# A minibinder on the sheet of an insect ferroxidase

A tryptophan lies on the β-sheet of this target, a ferroxidase from Endopterygota, among valines, a proline and several polar side chains. We follow a 66-residue minibinder against that surface through a ranked series of variants. All structures and binding outcomes here are computational estimates, and none has been measured.

Target sequence: MSIVFRRHIRQFASALARIKSTQCHYRIRPLSTKILSQKDANSNWLYRTYCTPPRSDPLGSALIDLVSYEAVCSDTLEGLCEYFDDLVENTPHLKSADVNYSDGVLTVNLGSSHGTYVINRQSPNRQIWLSSPTSGPKRYDFVPTNKASTEGYWIYKHDGITLHELLQQEIRLIVRREVEFLNLPYGKRT

Starting binder: MRSRRERIREAFAEVARAHKRSPMSAAELYRLLFEFLGPILDTPDPDDRETFRRAQEAFARALESQ

Predicted structure:
Amino acid sequence: MSIVFRRHIRQFASALARIKSTQCHYRIRPLSTKILSQKDANSNWLYRTYCTPPRSDPLGSALIDLVSYEAVCSDTLEGLCEYFDDLVENTPHLKSADVNYSDGVLTVNLGSSHGTYVINRQSPNRQIWLSSPTSGPKRYDFVPTNKASTEGYWIYKHDGITLHELLQQEIRLIVRREVEFLNLPYGKRT
Amino acid sequence: MRSRRERIREAFAEVARAHKRSPMSAAELYRLLFEFLGPILDTPDPDDRETFRRAQEAFARALESQ
Repeated sequence: MSIVFRRHIRQFASALARIKSTQCHYRIRPLSTKILSQKDANSNWLYRTYCTPPRSDPLGSALIDLVSYEAVCSDTLEGLCEYFDDLVENTPHLKSADVNYSDGVLTVNLGSSHGTYVINRQSPNRQIWLSSPTSGPKRYDFVPTNKASTEGYWIYKHDGITLHELLQQEIRLIVRREVEFLNLPYGKRT
Repeated sequence: MRSRRERIREAFAEVARAHKRSPMSAAELYRLLFEFLGPILDTPDPDDRETFRRAQEAFARALESQ
């Protein structure tokens, strides 16, 4: 697993709550409390079943429930972490690289020449946030491909490229060989 | 108001300073960044890339030092 997992980061959560309280409390809307109402999700679900297939809809009934989202997101990030660990360990020109996964944040430091990828959980929106040193920041929405939401992929709505497609396009140039991000959990459109 | 570059730099710098005063989990740090950067993320602009890259590298380094 990630070598940075040894860090003790957990003690920091209470400090964030204090910082948010000096802001407008409505912006915080306690993180554990739904920003998205269950009532709205319920009524929207009925209409969307008959019109178009549900895609990521941050406020609609097409959003997966939080428990399912956490499972899908965790599996996605853990698969990415394991694969990045393997990639950097087997790439001699990246000896100073470091992969860290802790508390829903995957950090892939590829050295000063290539930069650092950050891939993190954004539970209130049911999203994954990517910060790519090559193509910049992106927010990904989950698109289930079966009814149980046990299969699916992560899409960036502004260009239609998936998280795993983008990583495959960018990382292969850094490691100087073909890579298989699309074979990871939640990495294929099909 | 503030330019896009200033908002990006200030978001990372503010969260890094807050972390130094009262350490936060990585998840809380990026959630806070996401809130500050929401309007930027909703209107992506390729000209922001270098600013994000530099700010993120400095931020990641600050996380490692803590």

At the start, binder helix 2 lays Y30 and F34 against the target's tryptophan, W129. The following loop sets L41 and D42 beside target R139, and helix 3 brings F52 to target P137 and Q56 to target T116 and S131. Each step changes the working design, the best so far, and its substitutions carry forward only if the variant ranks higher.

## Helices 2 and 3 and the binder's tip

Step 1 is Q66->F, which in the prediction looks like neither a better nor a worse binder than the starting design. The pose shifts, but neither side chain makes lasting contact from this terminal position. Q66 stays.

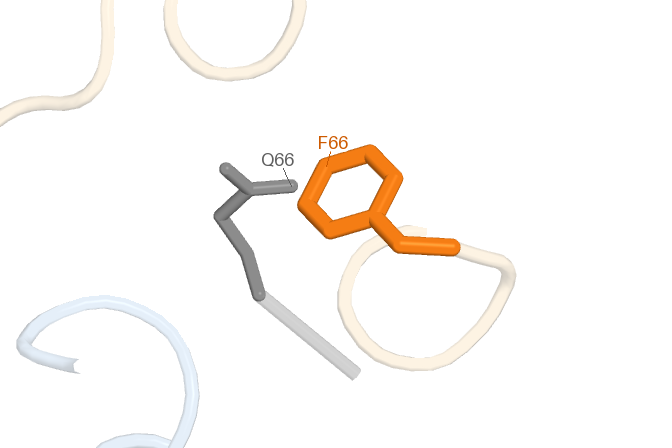
Q66->F is shown with the old side chain gray and the new one orange, while target residues, blue in these close-ups, are too distant to appear. Only one of the repeated predictions is pictured each time, with dashes for its possible hydrogen bonds; the text follows the consensus of the predictions, so the two can differ.

Step 2, R31->F, is predicted to reduce affinity. R31, on helix 2, only grazes target L31 and Q122, yet the phenylalanine variant cannot be placed reliably. Such light contacts explain little, though a flexible polar side chain may suit the target's glutamine better than a rigid ring.

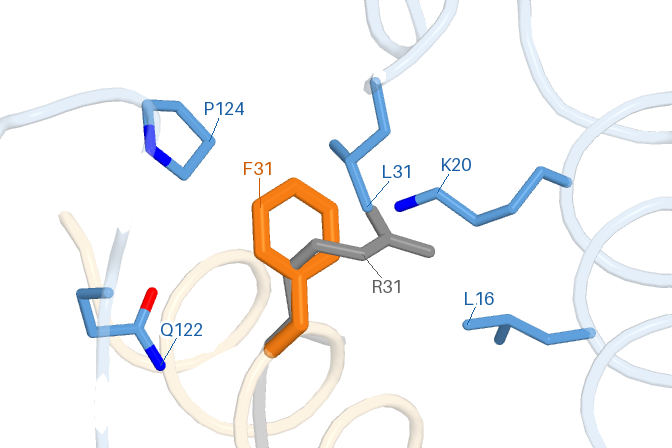
R31->F is laid onto the earlier pose near target L31, Q122 and P124.

Step 3 sets Q56->A against the working design, and its modelled binding is judged worse. From helix 3, Q56 hydrogen-bonds to target S131 and the backbone of target T116. Alanine has no amide to make these bonds, which probably explains why no convincing complex emerges.

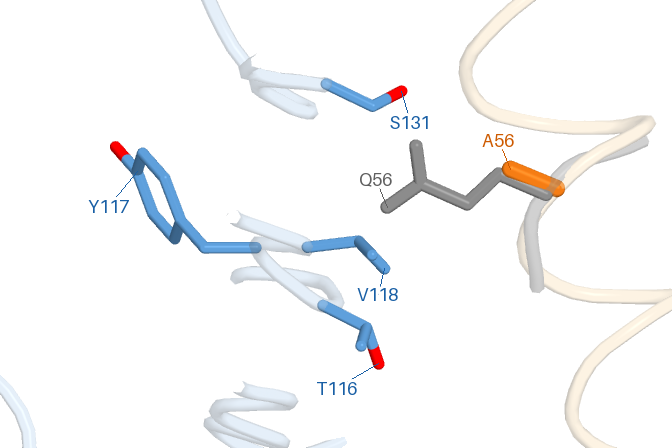
Q56->A is overlaid on the earlier pose beside target T116, V118 and S131.

Step 4 is S65->Q, and the computed reading is probably no real difference in affinity. The pose moves, but neither serine nor glutamine engages the target from this end of helix 3. The working design is still the starting one.

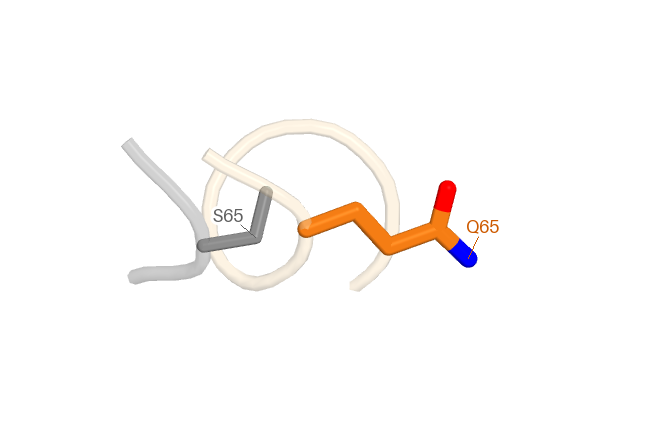
S65->Q appears in the new pose, with no target residue near enough to draw.

Step 5, A26->L, taken on its own appears to favor binding in the model. On helix 2, alanine hardly reaches target V105, whereas leucine rests against it in a shifted pose. The longer side chain plausibly buries more of the valine's nonpolar surface. L26 joins the working design.

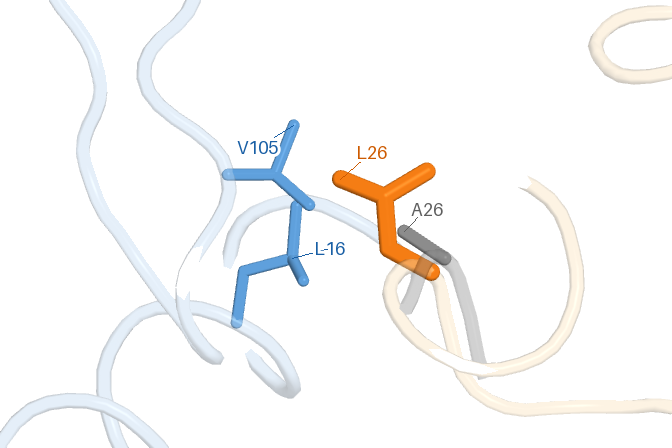
A26->L is shown in the new pose with target L16 and V105.

## The middle of the sheet and its proline

Step 6 combines Y30->K and Q56->L, and the variant is predicted to be a far worse binder than the working design. Y30 on helix 2 lies against target V118, while Q56 hydrogen-bonds to target S131. The variant, which has no dependable pose, puts a charge by a nonpolar residue and a hydrocarbon by a hydroxyl. Either mismatch could matter, and this step cannot separate them.

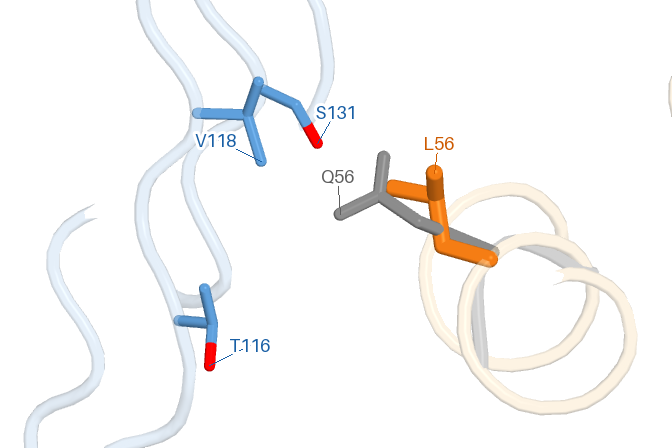
Q56->L is laid onto the earlier pose by target T116, V118 and S131.

Step 7, F52->E, looks in the prediction like a far worse binder. The ring of F52 on helix 3 covers target P137, and with glutamate the binder's placement becomes uncertain. Aromatic faces pair well with proline rings, whereas a carboxylate would probably lose water here without gaining a partner.

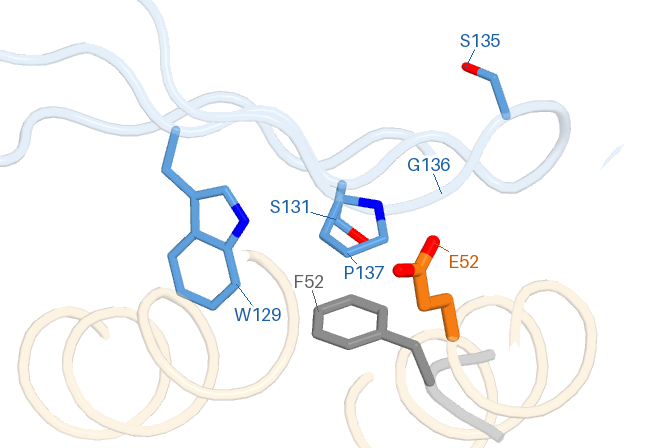
F52->E is overlaid on the earlier pose among target W129, S131, G136 and P137.

Step 8, F52->M, is expected to reduce affinity sharply. Methionine is nonpolar, yet it too gives no trustworthy pose in place of the ring's contact with target P137. Together, the two substitutions suggest that this spot needs a broad, flat side chain and that hydrophobicity alone falls short. F52 stays.

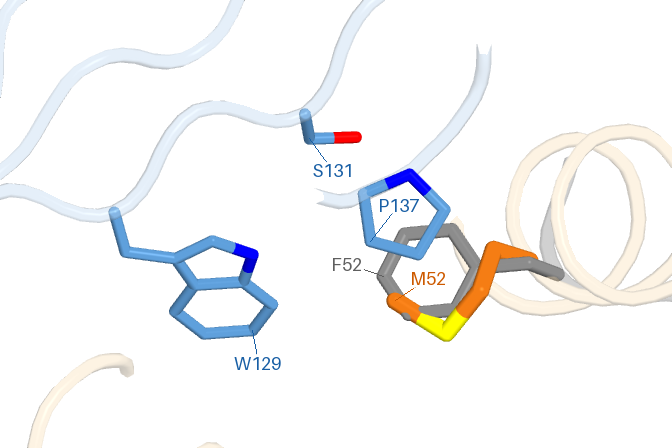
F52->M is laid onto the earlier pose with target W129, S131 and P137.

## Along helix 2 and into the loop

Step 9 compares L33->F with the working design, and its computed binding is judged far worse. L33 touches target W129 in the starting complex but has no persistent contact in the working design, so contacts do not explain why the variant fails to settle. The ring might disturb the binder's own packing.

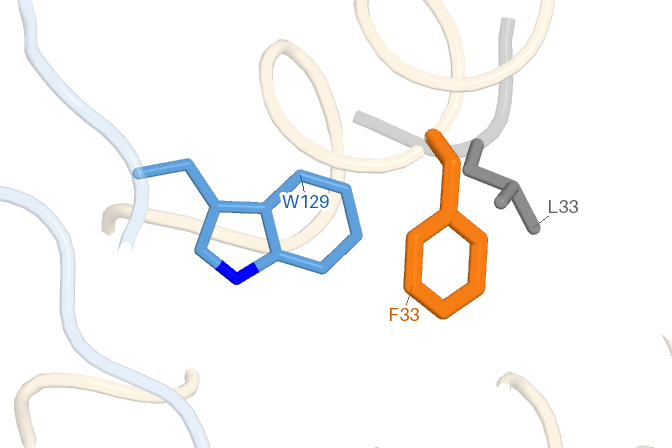
L33->F is overlaid on the earlier pose next to target W129.

Step 10 pairs R31->W with D42->Q, and the prediction reads as probably a large loss in affinity. R31 brushes target Q122 and P124, while D42 in the loop forms a salt bridge with target R139. Tryptophan adds bulk, glutamine removes the bridge's negative charge, and no reliable pose remains. Either change could be responsible.

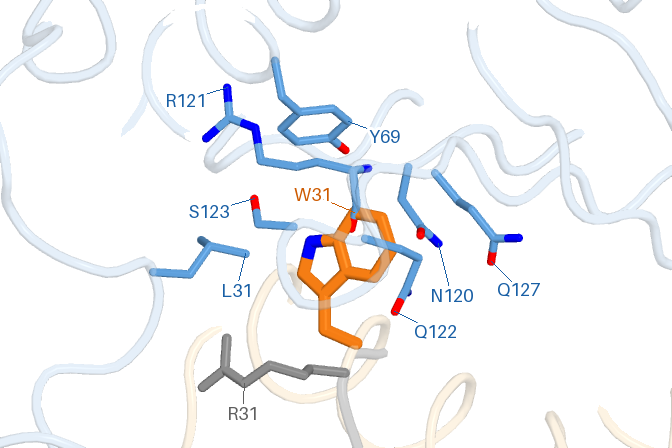
R31->W is laid onto the earlier pose near target N120, R121, Q122 and S123.

Step 11, F36->K, by itself appears to favor predicted binding. Neither residue holds a target contact from this helix 2 position, although the pose shifts. The contacts offer no explanation, so any benefit is presumably indirect. K36 is carried forward.

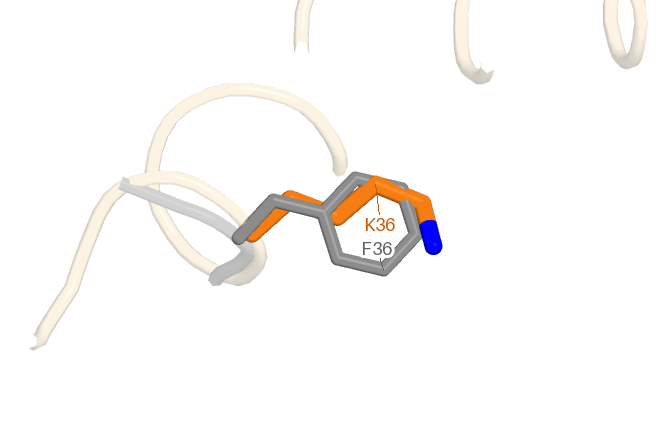
F36->K is shown in the new pose, with no target residue in drawing range.

Step 12, E28->R, gives a variant modelled as a better binder than the working design. Again the pose moves, and neither side chain steadily touches the target. Reversing a charge on helix 2 could alter longer-range electrostatics, but that is conjecture. R28 is kept alongside L26 and K36.

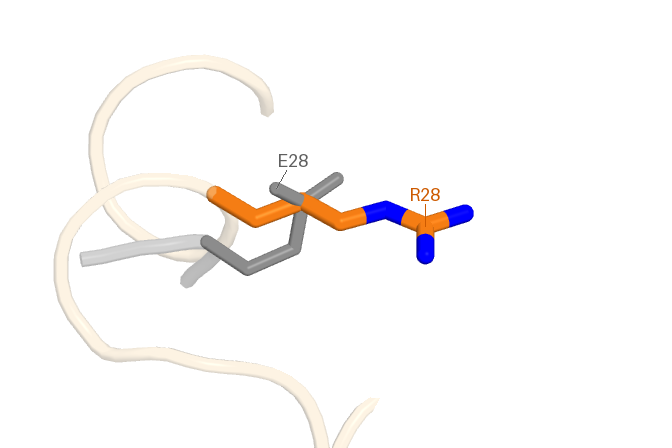
E28->R is shown with no target residue close enough to include.

Step 13, F34->M, looks computationally like a far worse binder. From helix 2, F34 fits against target W129, P137 and R139, whereas the methionine variant has no clear placement. Tryptophan, proline and arginine all make good neighbors for an aromatic ring, and a flexible chain probably cannot fill the same space as well.

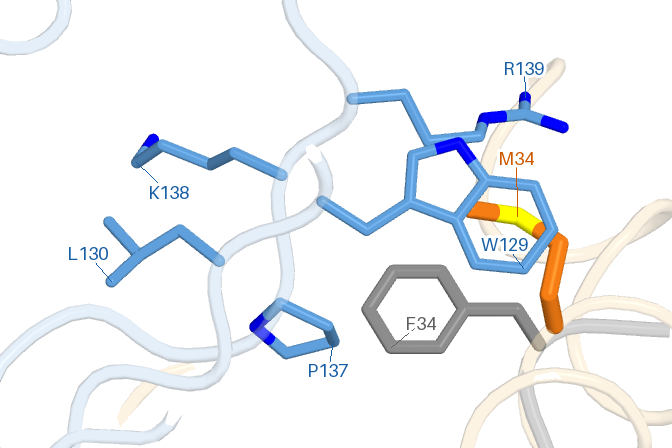
F34->M is overlaid on the earlier pose among target W129, P137 and R139.

Step 14, L26->M with L41->Q, is predicted to reduce affinity greatly. L26 meets target V105, L41 in the loop leans on target P137 and R139, and the variant yields no credible pose. A polar amide may suit the proline poorly, and methionine may fit the valine less snugly, but neither effect is isolated. Both leucines stay.

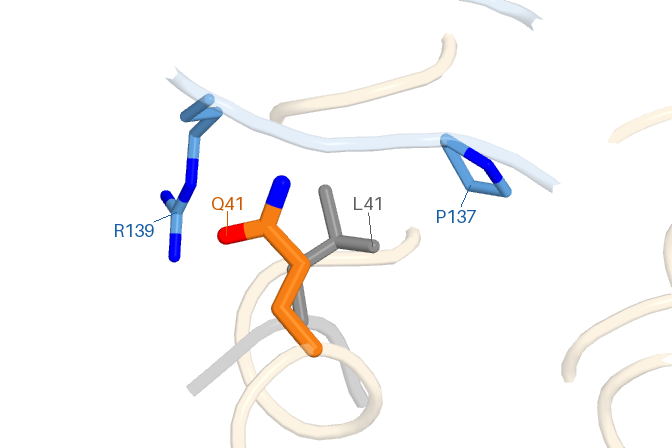
L41->Q is laid onto the earlier pose beside target P137 and R139.

## Around the rim of the site

Step 15 tests A27->L and A60->F together, and modelled binding is judged far better. On helix 2, A27 only skims target D103 and V105, while L27 nestles against target V105, N120 and R121. On helix 3, A60 has no stable contact, while F60 reaches target T116 and V118.

Elsewhere, F52 gains contact with target S131 and R53 with target P133, and Q56 trades a hydrogen bond to the backbone of target S132 for one to that of target T116. The larger side chains seem to fill gaps beneath both helices, though neither can take the credit alone. Both enter the working design.

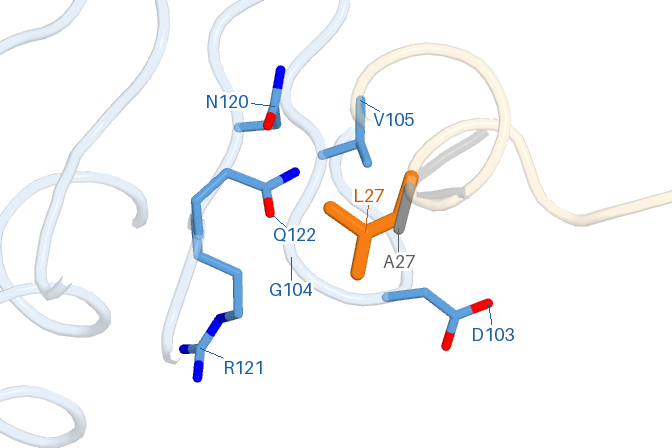
A27->L is shown with target D103, V105, N120 and R121.

Step 16 is D42->A, and the computed verdict is probably a large loss in affinity. Alanine cannot form the salt bridge to target R139, and the binder no longer docks convincingly. This time D42 changes alone, which supports the inference that the charge pair anchors the loop.

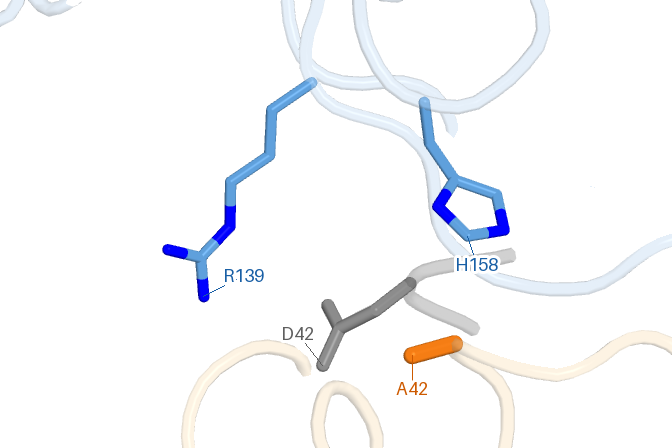
D42->A is shown beside target R139 and H158.

Step 17, L26->W, taken alone appears to disfavor binding in the model. Tryptophan still lies against target V105, and Q56 even gains a hydrogen bond to target S131, so the contacts do not account for the loss. Since leucine outranks both alanine and tryptophan, a medium-sized side chain may fit best.

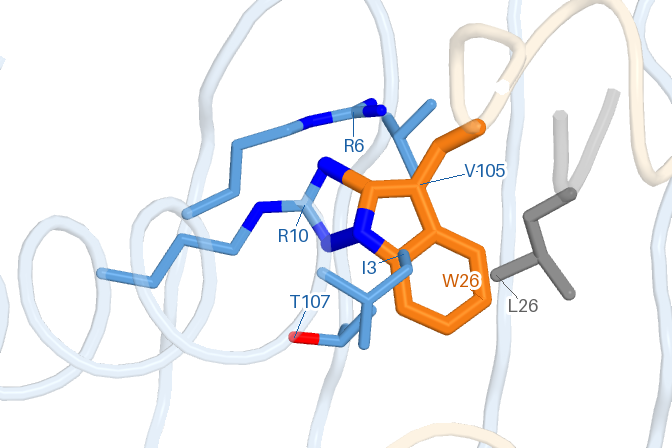
L26->W is shown near target I3, R6, R10, V105 and T107.

Step 18 combines R31->S and F34->R, predicted to give a far worse binder than the working design. R31 now hydrogen-bonds to target Q122 and N125 and lies along target Q122, P124 and W129, a reach that serine lacks. Arginine at binder position 34 removes the ring from target W129 and P137 and brings positive charge near target R139. Either substitution could explain the lack of a settled pose, and neither is kept.

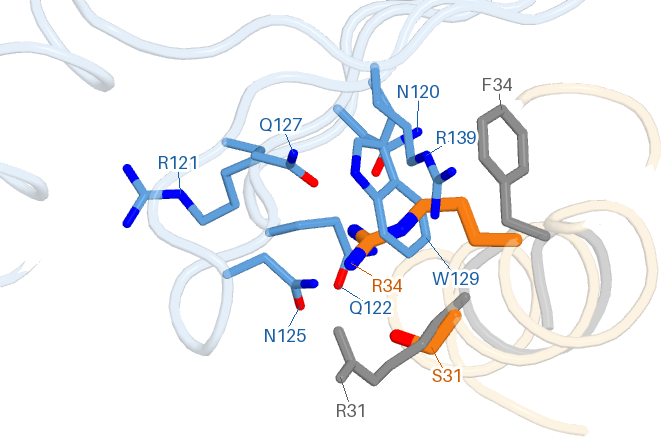
R31->S and F34->R are overlaid on the earlier pose with target Q122, N125, W129 and R139.

## The whole interface

The best design carries A26->L, A27->L, E28->R, F36->K and A60->F. Its predicted binding is far better than the start's, and its interface is modelled with confidence.

Final binder: MRSRRERIREAFAEVARAHKRSPMSLLRLYRLLFEKLGPILDTPDPDDRETFRRAQEAFFRALESQ

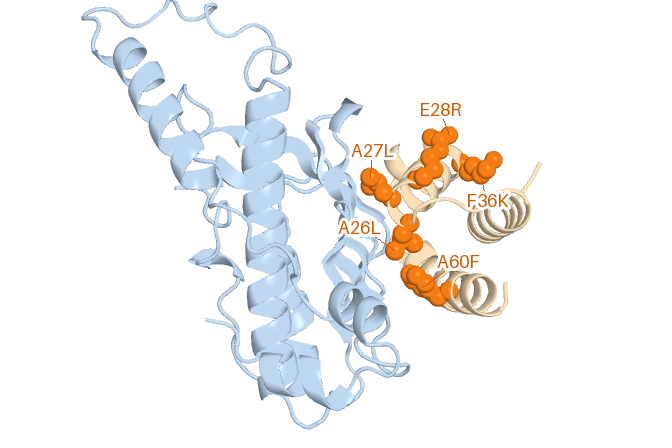
The final complex shows the target in pale blue and the binder in pale orange, with side chains that differ from the start as orange spheres.

The predictions favor aromatic rings at binder positions 34 and 52, around target W129 and P137, and an aspartate at 42 facing target R139. They favor leucine at 26 against target V105 and, as a pair, leucine at 27 and phenylalanine at 60 to extend the packing across the sheet. They also favor long polar side chains at the rim, with R31 reaching target Q122 and N125 and Q56 reaching the backbone of target T116. The binder's Y30 and L41 seem worth keeping, though neither is changed alone, and its R28 and K36 are preferred for reasons the contacts leave open.

The predictions argue against replacing either central phenylalanine, even with methionine, against neutralizing D42 or removing the amide of Q56, and against bulky aromatics at binder positions 26, 31 and 33.